Scientist: The target is an alpha/beta hydrolase, or possibly one domain of it, with this sequence: MRANSIGSYFTLLSFSGEPLEQCLLVSPLVDMERTIDNLMHWAGVTEERLEREKLIDTDFGQKLSWKYLSYVRSHRIDGWNTPTFILRAKKDELIDEDTVINFSNRFGCKLTVTNGGEHWFHTPEQLSILCQWEVQSLNQHNFN

The starting minibinder is: LREALKRLFRAALFFFPGEVDEDVVERLVDEAERNGGTYTFPPPKPKSNSRPARLVYQLLYFTITVSQ

Modelled complex:
Amino acid sequence: MRANSIGSYFTLLSFSGEPLEQCLLVSPLVDMERTIDNLMHWAGVTEERLEREKLIDTDFGQKLSWKYLSYVRSHRIDGWNTPTFILRAKKDELIDEDTVINFSNRFGCKLTVTNGGEHWFHTPEQLSILCQWEVQSLNQHNFN
Amino acid sequence: LREALKRLFRAALFFFPGEVDEDVVERLVDEAERNGGTYTFPPPKPKSNSRPARLVYQLLYFTITVSQ
């Protein structure tokens, strides 16, 4: 399994009880509650208002949902046993570094922090960093 | 594997747009279980060009790769 950003949260939640060989996570969102809290602050939305109104439009195109916040609170990631490799850009402004470090320490993930890159690895140079990390991670897992 | 893939695609589709079409879930699960693959989920276009709007778009754009 490989996932990035918010897809990492969906992967962690869905496969926590599944015997995967390995998991590769890029710029991973590992603390969805922190992320929703940050989005609410950026939109100027209080929890009281979100609970009252249920669904609130935002400037960033994604609606804030009371139903989804409630879902996230009832579906915390309580265990993770899959061998996991994480790539984070040092300059990633979207995923708080402490959430990734704490997750990595809690579940024994191998965290790689690169000075080159950003939340979305997309330039030829950034994609080279991503590819090199992926190859190295797969080789470490498959080493006899 | 199949039940975990169902949970994954339900979670992704529930977040965007917040309702889940089970026929879509079943088709995605069938394809992923049979062939693996890469699945991309672009978020809605931002309504403004503000810094928070640009950042949220990047946060919500994601790809999942399932190995065979």

Colleague: All the structures and outcomes here are computed predictions, untested by experiment.

Scientist: Is the interaction likely to be reinforced by phenylalanine in place of Leu8, in the binder's first helix?

Colleague: Yes, it is predicted to be greatly reinforced. Leucine lies against the target's Phe10 and Phe15. The ring keeps both and adds Gly7 and Thr11, though a backbone hydrogen bond to the target's Ser14 goes. It probably covers this helical surface more fully, since glycine leaves room for a bulky neighbour. This candidate becomes the working design.

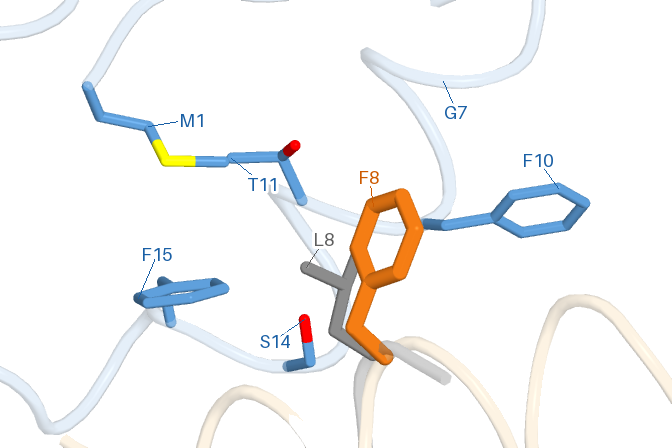
Phenylalanine (orange) in place of Leu8 (gray), with the target's Gly7, Phe10, Thr11 and Phe15 in blue. In every panel, a dashed line is a polar contact in that particular model; some don't hold up in repeat predictions, and the text doesn't count them.

Scientist: Does binding rise with tyrosine in place of Ile64, in the binder's second strand?

Colleague: No, predicted binding falls sharply. Isoleucine touches the target's Met1 and Ala3, while tyrosine reaches only Met1. The binder's Leu59 also loses its backbone hydrogen bond to the target's Ile6. A compact, branched side chain seems to fit better between these strands, so Ile64 stays.

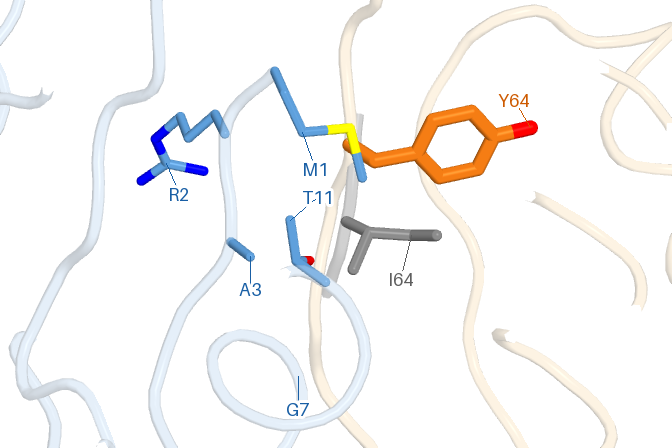
Tyrosine in place of Ile64, near the target's Met1, Arg2 and Ala3.

Scientist: How does isoleucine in place of Val56, in the third helix, affect affinity?

Colleague: It has no discernible effect on predicted affinity. Both residues sit against the target's Trp42 and Phe60. Isoleucine also reaches Leu39, but the binder's Leu55 and Leu59 each give up a contact, which may offset that. The working design keeps valine.

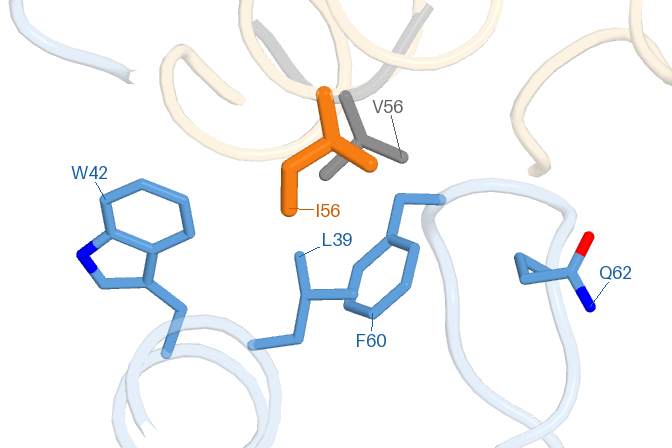
Isoleucine in place of Val56, with the target's Leu39, Trp42 and Phe60.

Scientist: Is isoleucine in place of the binder's Phe15, in the first helix, likely to reinforce the interaction?

Colleague: No, it is likely undermined in the prediction. Phenylalanine spans the target's Ile6, Phe10, Met32, Gln62 and Tyr68, with a backbone hydrogen bond to Gln62. Isoleucine retains only Phe10 and Tyr68, apparently too short to bridge the site. Phenylalanine stays.

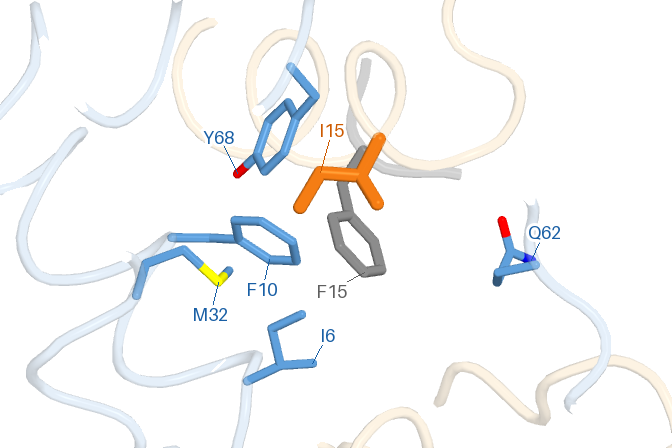
Isoleucine in place of Phe15, among the target's Ile6, Phe10, Met32, Gln62 and Tyr68.

Scientist: Does binding rise with asparagine in place of Leu59, in the third helix?

Colleague: No, it is expected to fall steeply. Leucine nestles against the target's Leu29 and Leu94. Asparagine keeps Leu94 and adds a hydrogen bond to the target's Ile6 backbone, but loses Leu29 and a backbone hydrogen bond to Ser5. Burying a polar amide among leucines probably costs more than the new bond returns. The mutation is dropped.

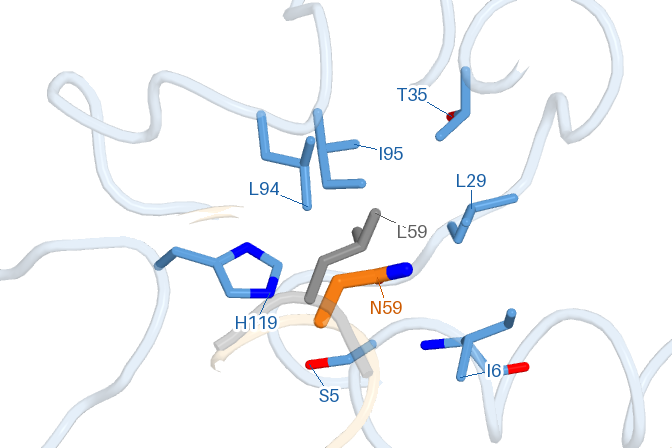
Asparagine in place of Leu59, with the target's Ser5, Ile6, Leu29 and Leu94.

Scientist: What happens to affinity with tyrosine in place of Ala12, in the first helix, plus glutamate in place of Ile64?

Colleague: Predicted affinity decreases greatly. Tyrosine touches the target's Phe10, as alanine does. Glutamate trades contact with the target's Met1 and Ala3 for a hydrogen bond to Thr11, and the binder's Phe8 loses the target's Gly7. Losing the nonpolar fit at 64 would agree with the earlier tyrosine result there, but the two mutations can't be separated. Neither is kept.

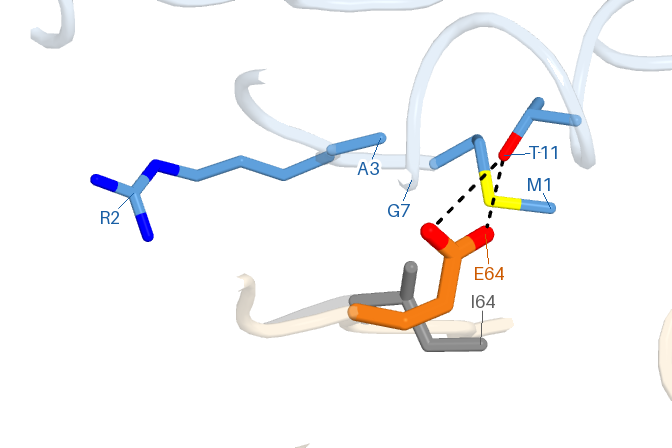
Glutamate in place of Ile64, near the target's Met1, Ala3 and Thr11.

Scientist: Is the interaction likely to be reinforced by proline in place of Lys47, in a loop, together with arginine in place of Pro52, in the third helix?

Colleague: Yes, the prediction has it reinforced. Lysine only grazes the target's loop from Asp57 to Asp59, whereas proline rests on Phe60 and Gly61. Arginine keeps the old proline's contact with the target's Trp42, hydrogen bonds to that residue's backbone and reaches Phe60. A rigid ring and a long side chain may both suit this aromatic patch, though neither can be credited alone. Both enter the working design.

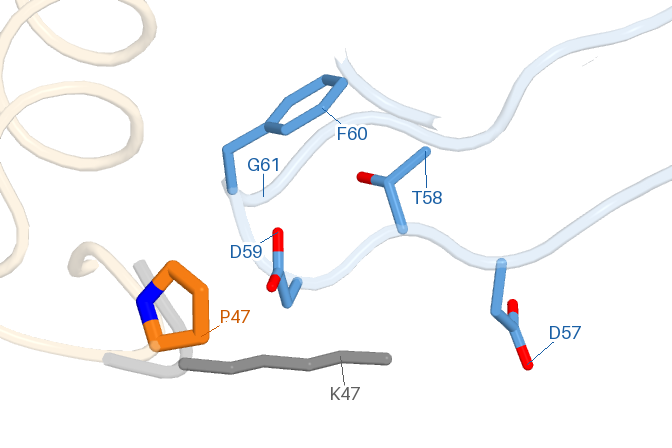
Proline in place of Lys47, beside the target's loop from Asp57 to Gly61.

Scientist: Does binding rise with leucine in place of Phe14, in the first helix?

Colleague: No, modelled binding stays flat. Leucine gives up the target's Lys67 but still meets Tyr68 and Tyr71, so nonpolar cover of those tyrosines may be enough. The working design retains Phe14.

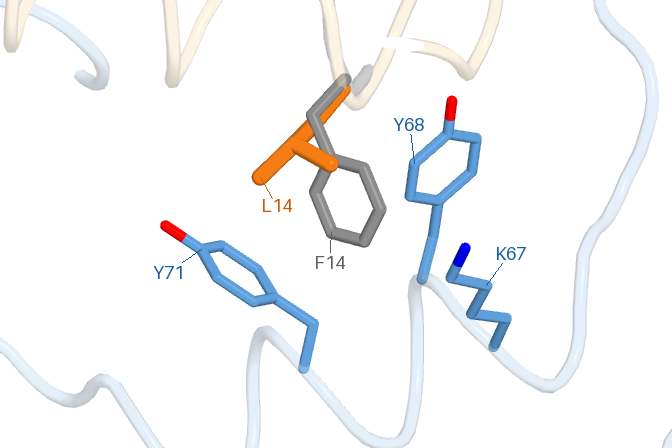
Leucine in place of Phe14, with the target's Lys67, Tyr68 and Tyr71.

Scientist: How does phenylalanine in place of Ser67, in the binder's tail, affect affinity?

Colleague: Predicted affinity shows no discernible change. Serine just brushes the target's Met1, and the ring makes fuller contact, but packing between chain ends probably counts for little. Serine stays.

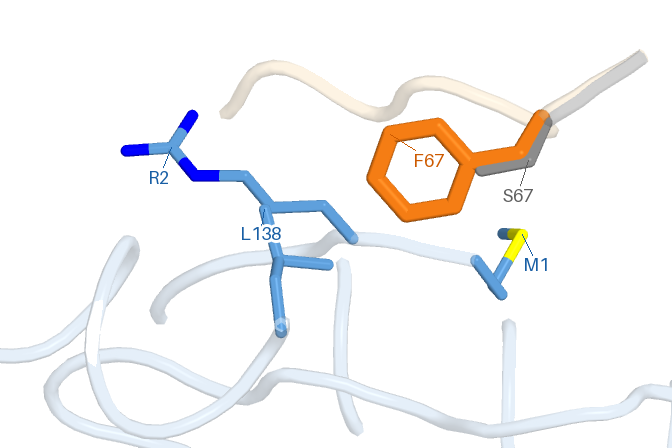
Phenylalanine in place of Ser67, near the target's Met1, Arg2 and Leu138.

Scientist: Is leucine in place of Phe62, in the second strand, likely to reinforce the interaction?

Colleague: No, it is predicted to be badly undermined. Both side chains touch the target's Ile6, Gly7 and Phe10, so the contacts don't explain the drop. Perhaps a flat aromatic ring covers this surface in a way leucine cannot. The candidate is set aside.

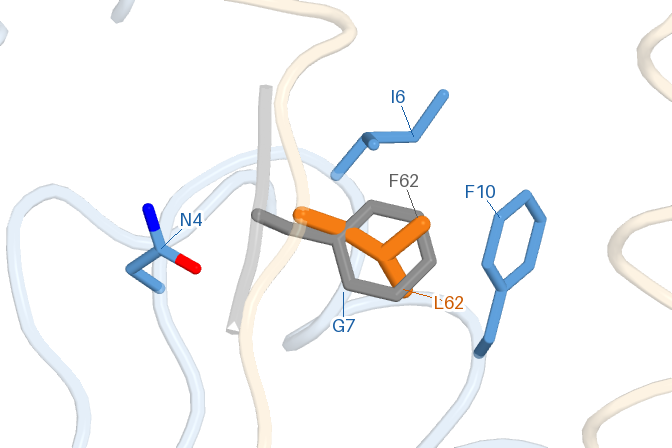
Leucine in place of Phe62, with the target's Ile6, Gly7 and Phe10.

Scientist: Does binding rise with glycine in place of Arg51 and phenylalanine in place of Ala53, both in the third helix?

Colleague: No, computed binding falls. Glycine gives up arginine's salt bridge to the target's Glu93. Phenylalanine extends alanine's contact with the target's Phe60 to Asp59 and Gly61, but the binder's Pro47 loses its hold on that loop. The missing charge, a floppier helix or crowding by the ring could each contribute. Neither mutation carries forward.

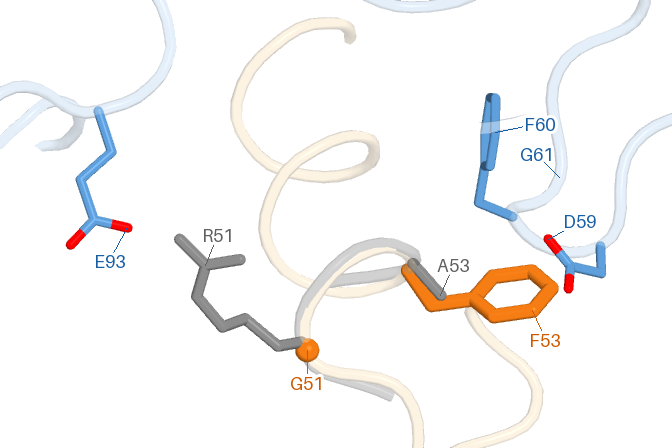
Glycine in place of Arg51 and phenylalanine in place of Ala53, with the target's Asp59, Phe60, Gly61 and Glu93.

Scientist: What does threonine in place of Gln58, also in the third helix, do to affinity?

Colleague: Nothing discernible in the prediction. Either residue leans on the target's Trp120, which suggests this contact doesn't need glutamine's length. The working design is unchanged.

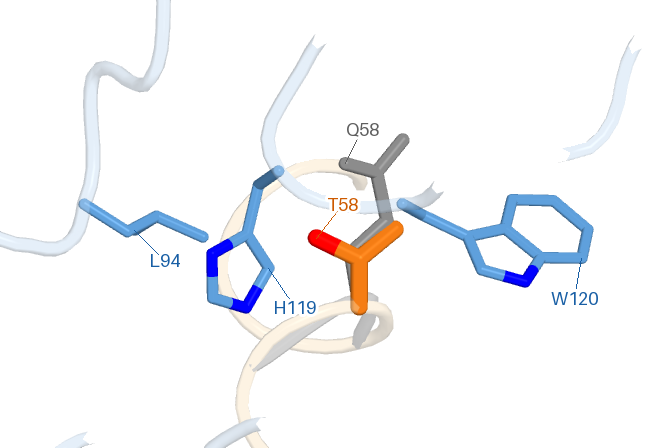
Threonine in place of Gln58, near the target's Leu94, His119 and Trp120.

Scientist: Is the interaction likely to be reinforced by tyrosine in place of Ala4, early in the first helix?

Colleague: No, it is expected to be undermined. Alanine tucks against the target's Phe15 and Glu18, and tyrosine swaps Glu18 for Leu20. The binder's Leu5 loses the target's Phe15, and its Arg7 rearranges around the target's Ser14. The added bulk may disturb how the helix sits, so alanine stays.

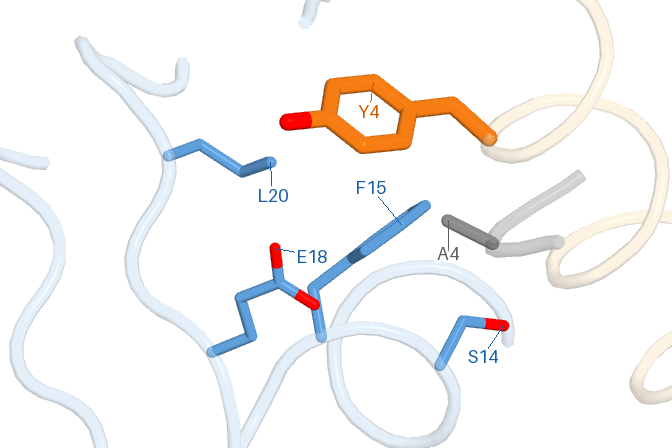
Tyrosine in place of Ala4, with the target's Ser14, Phe15, Glu18 and Leu20.

Scientist: Does binding rise with glutamine in place of Ala4?

Colleague: No, predicted binding falls. Glutamine keeps the target's Phe15 but loses Glu18, and the binder's Leu5 and Phe8 both come away from that phenylalanine. With an aromatic and a flexible polar replacement both faring worse, small size seems to matter. Ala4 remains.

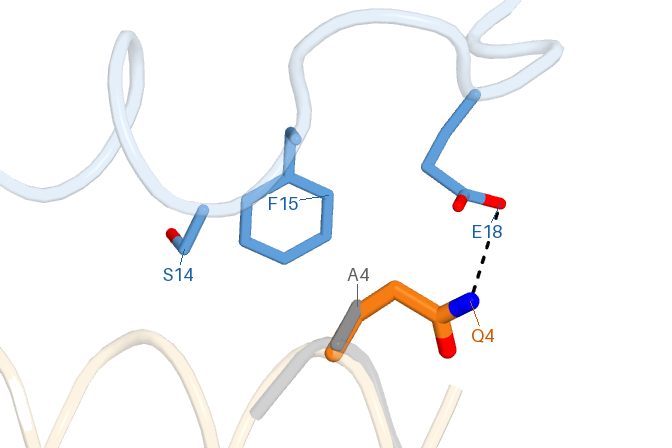
Glutamine in place of Ala4, with the target's Ser14, Phe15 and Glu18.

Scientist: How does phenylalanine in place of Tyr61, in the loop before the second strand, affect affinity?

Colleague: There is no discernible effect on modelled affinity. This position hydrogen bonds to the target's Asn4 through its backbone, which either residue can do, so the hydroxyl appears dispensable. The working design keeps tyrosine.

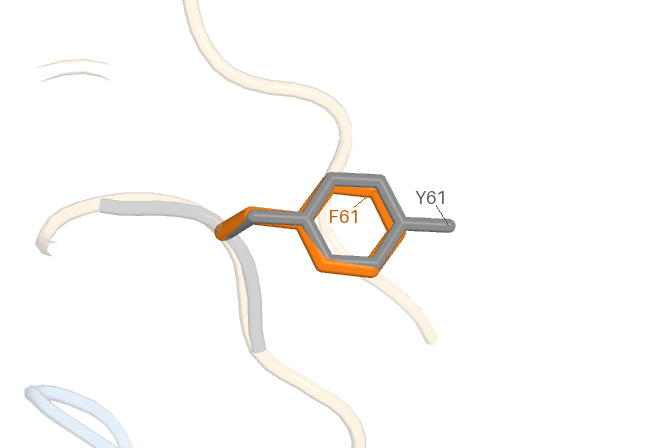
Phenylalanine in place of Tyr61, with no target residue near enough to be drawn.

Scientist: Is glutamine in place of Leu59 likely to reinforce the interaction?

Colleague: No, it is predicted to be undermined. The backbone hydrogen bonds to the target's Ser5 and Ile6 survive, while the side chain exchanges Leu94 for Leu29. As with asparagine, a polar amide seems poorly suited to these nonpolar surroundings. Leucine stays.

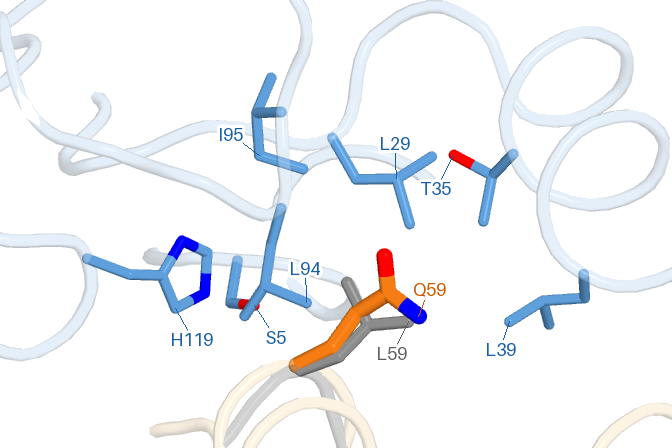
Glutamine in place of Leu59, with the target's Ser5, Leu29 and Leu94.

Scientist: Does binding rise with tyrosine in place of Phe62?

Colleague: Yes, predicted binding rises. Tyrosine preserves the ring's contacts with the target's Ile6, Gly7 and Phe10, and adds Asn4. Its hydroxyl may suit that polar neighbour, although no hydrogen bond appears. This candidate is now the working design.

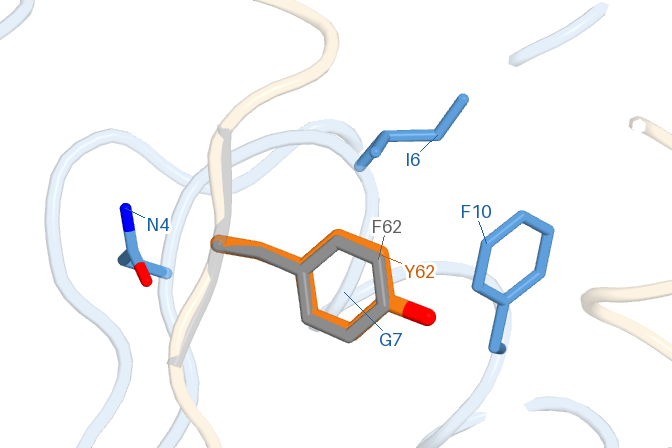
Tyrosine in place of Phe62, with the target's Asn4, Ile6, Gly7 and Phe10.

Scientist: What is the effect on affinity of leucine in place of Tyr61?

Colleague: None is discernible in the prediction. The backbone hydrogen bond to the target's Asn4 persists. Leucine picks up the target's Trp120, while the binder's Leu55 loses the target's Glu93. Again the side chain seems secondary here, and Tyr61 is retained.

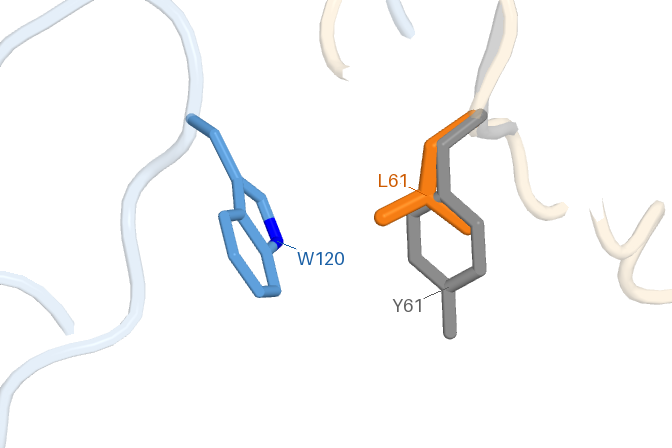
Leucine in place of Tyr61, beside the target's Trp120.

Scientist: Is the interaction likely to be reinforced by proline in place of Lys45, in a loop, along with phenylalanine in place of Tyr62?

Colleague: No, it is expected to be undermined. Neither residue at 45 makes a lasting contact with the target, and phenylalanine loses the target's Asn4. Since tyrosine on its own improves on phenylalanine, that reversal probably contributes, though proline could also alter the loop. Neither is kept.

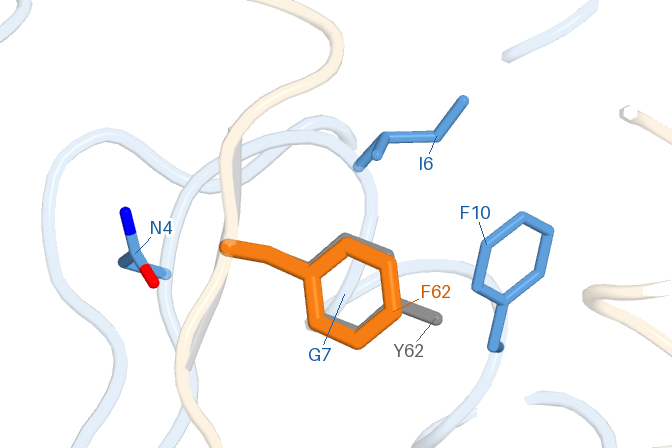
Phenylalanine in place of Tyr62, with the target's Asn4, Ile6, Gly7 and Phe10.

Scientist: Which design comes out best overall?

Colleague: The one carrying Phe8, Pro47, Arg52 and Tyr62. It is predicted to bind far better than the starting design, with a confidently modelled interface. Its sequence is: LREALKRFFRAALFFFPGEVDEDVVERLVDEAERNGGTYTFPPPKPPSNSRRARLVYQLLYYTITVSQ

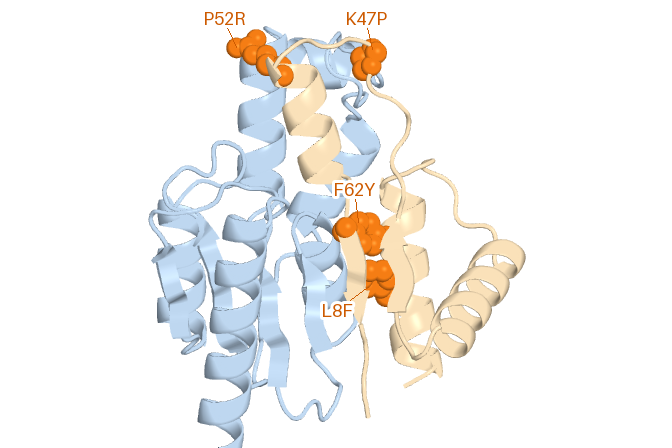
The final complex, with the target pale blue, the binder pale orange and the side chains that differ from the start as orange spheres.

Scientist: What does this target want from a binder?

Colleague: The predictions favor aromatic rings at binder positions 8, 15 and 62, gathered around the target's Ile6, Gly7 and Phe10, with tyrosine preferred at 62. They favor leucine at 59 against the target's Leu94, isoleucine at 64 against its Met1 and Ala3, and a small residue at 4. Pro47 and Arg52 are favored as a pair around the target's Trp42 and Phe60, and Arg51, facing its Glu93, is best kept alongside Ala53. Positions 14, 56, 58, 61 and 67 tolerate the replacements tried.

The changes to avoid are aliphatic side chains at 15 or 62, polar amides at 59, and extra bulk at 4 or 64. Here a new hydrogen bond is not predicted to make up for a disrupted nonpolar fit.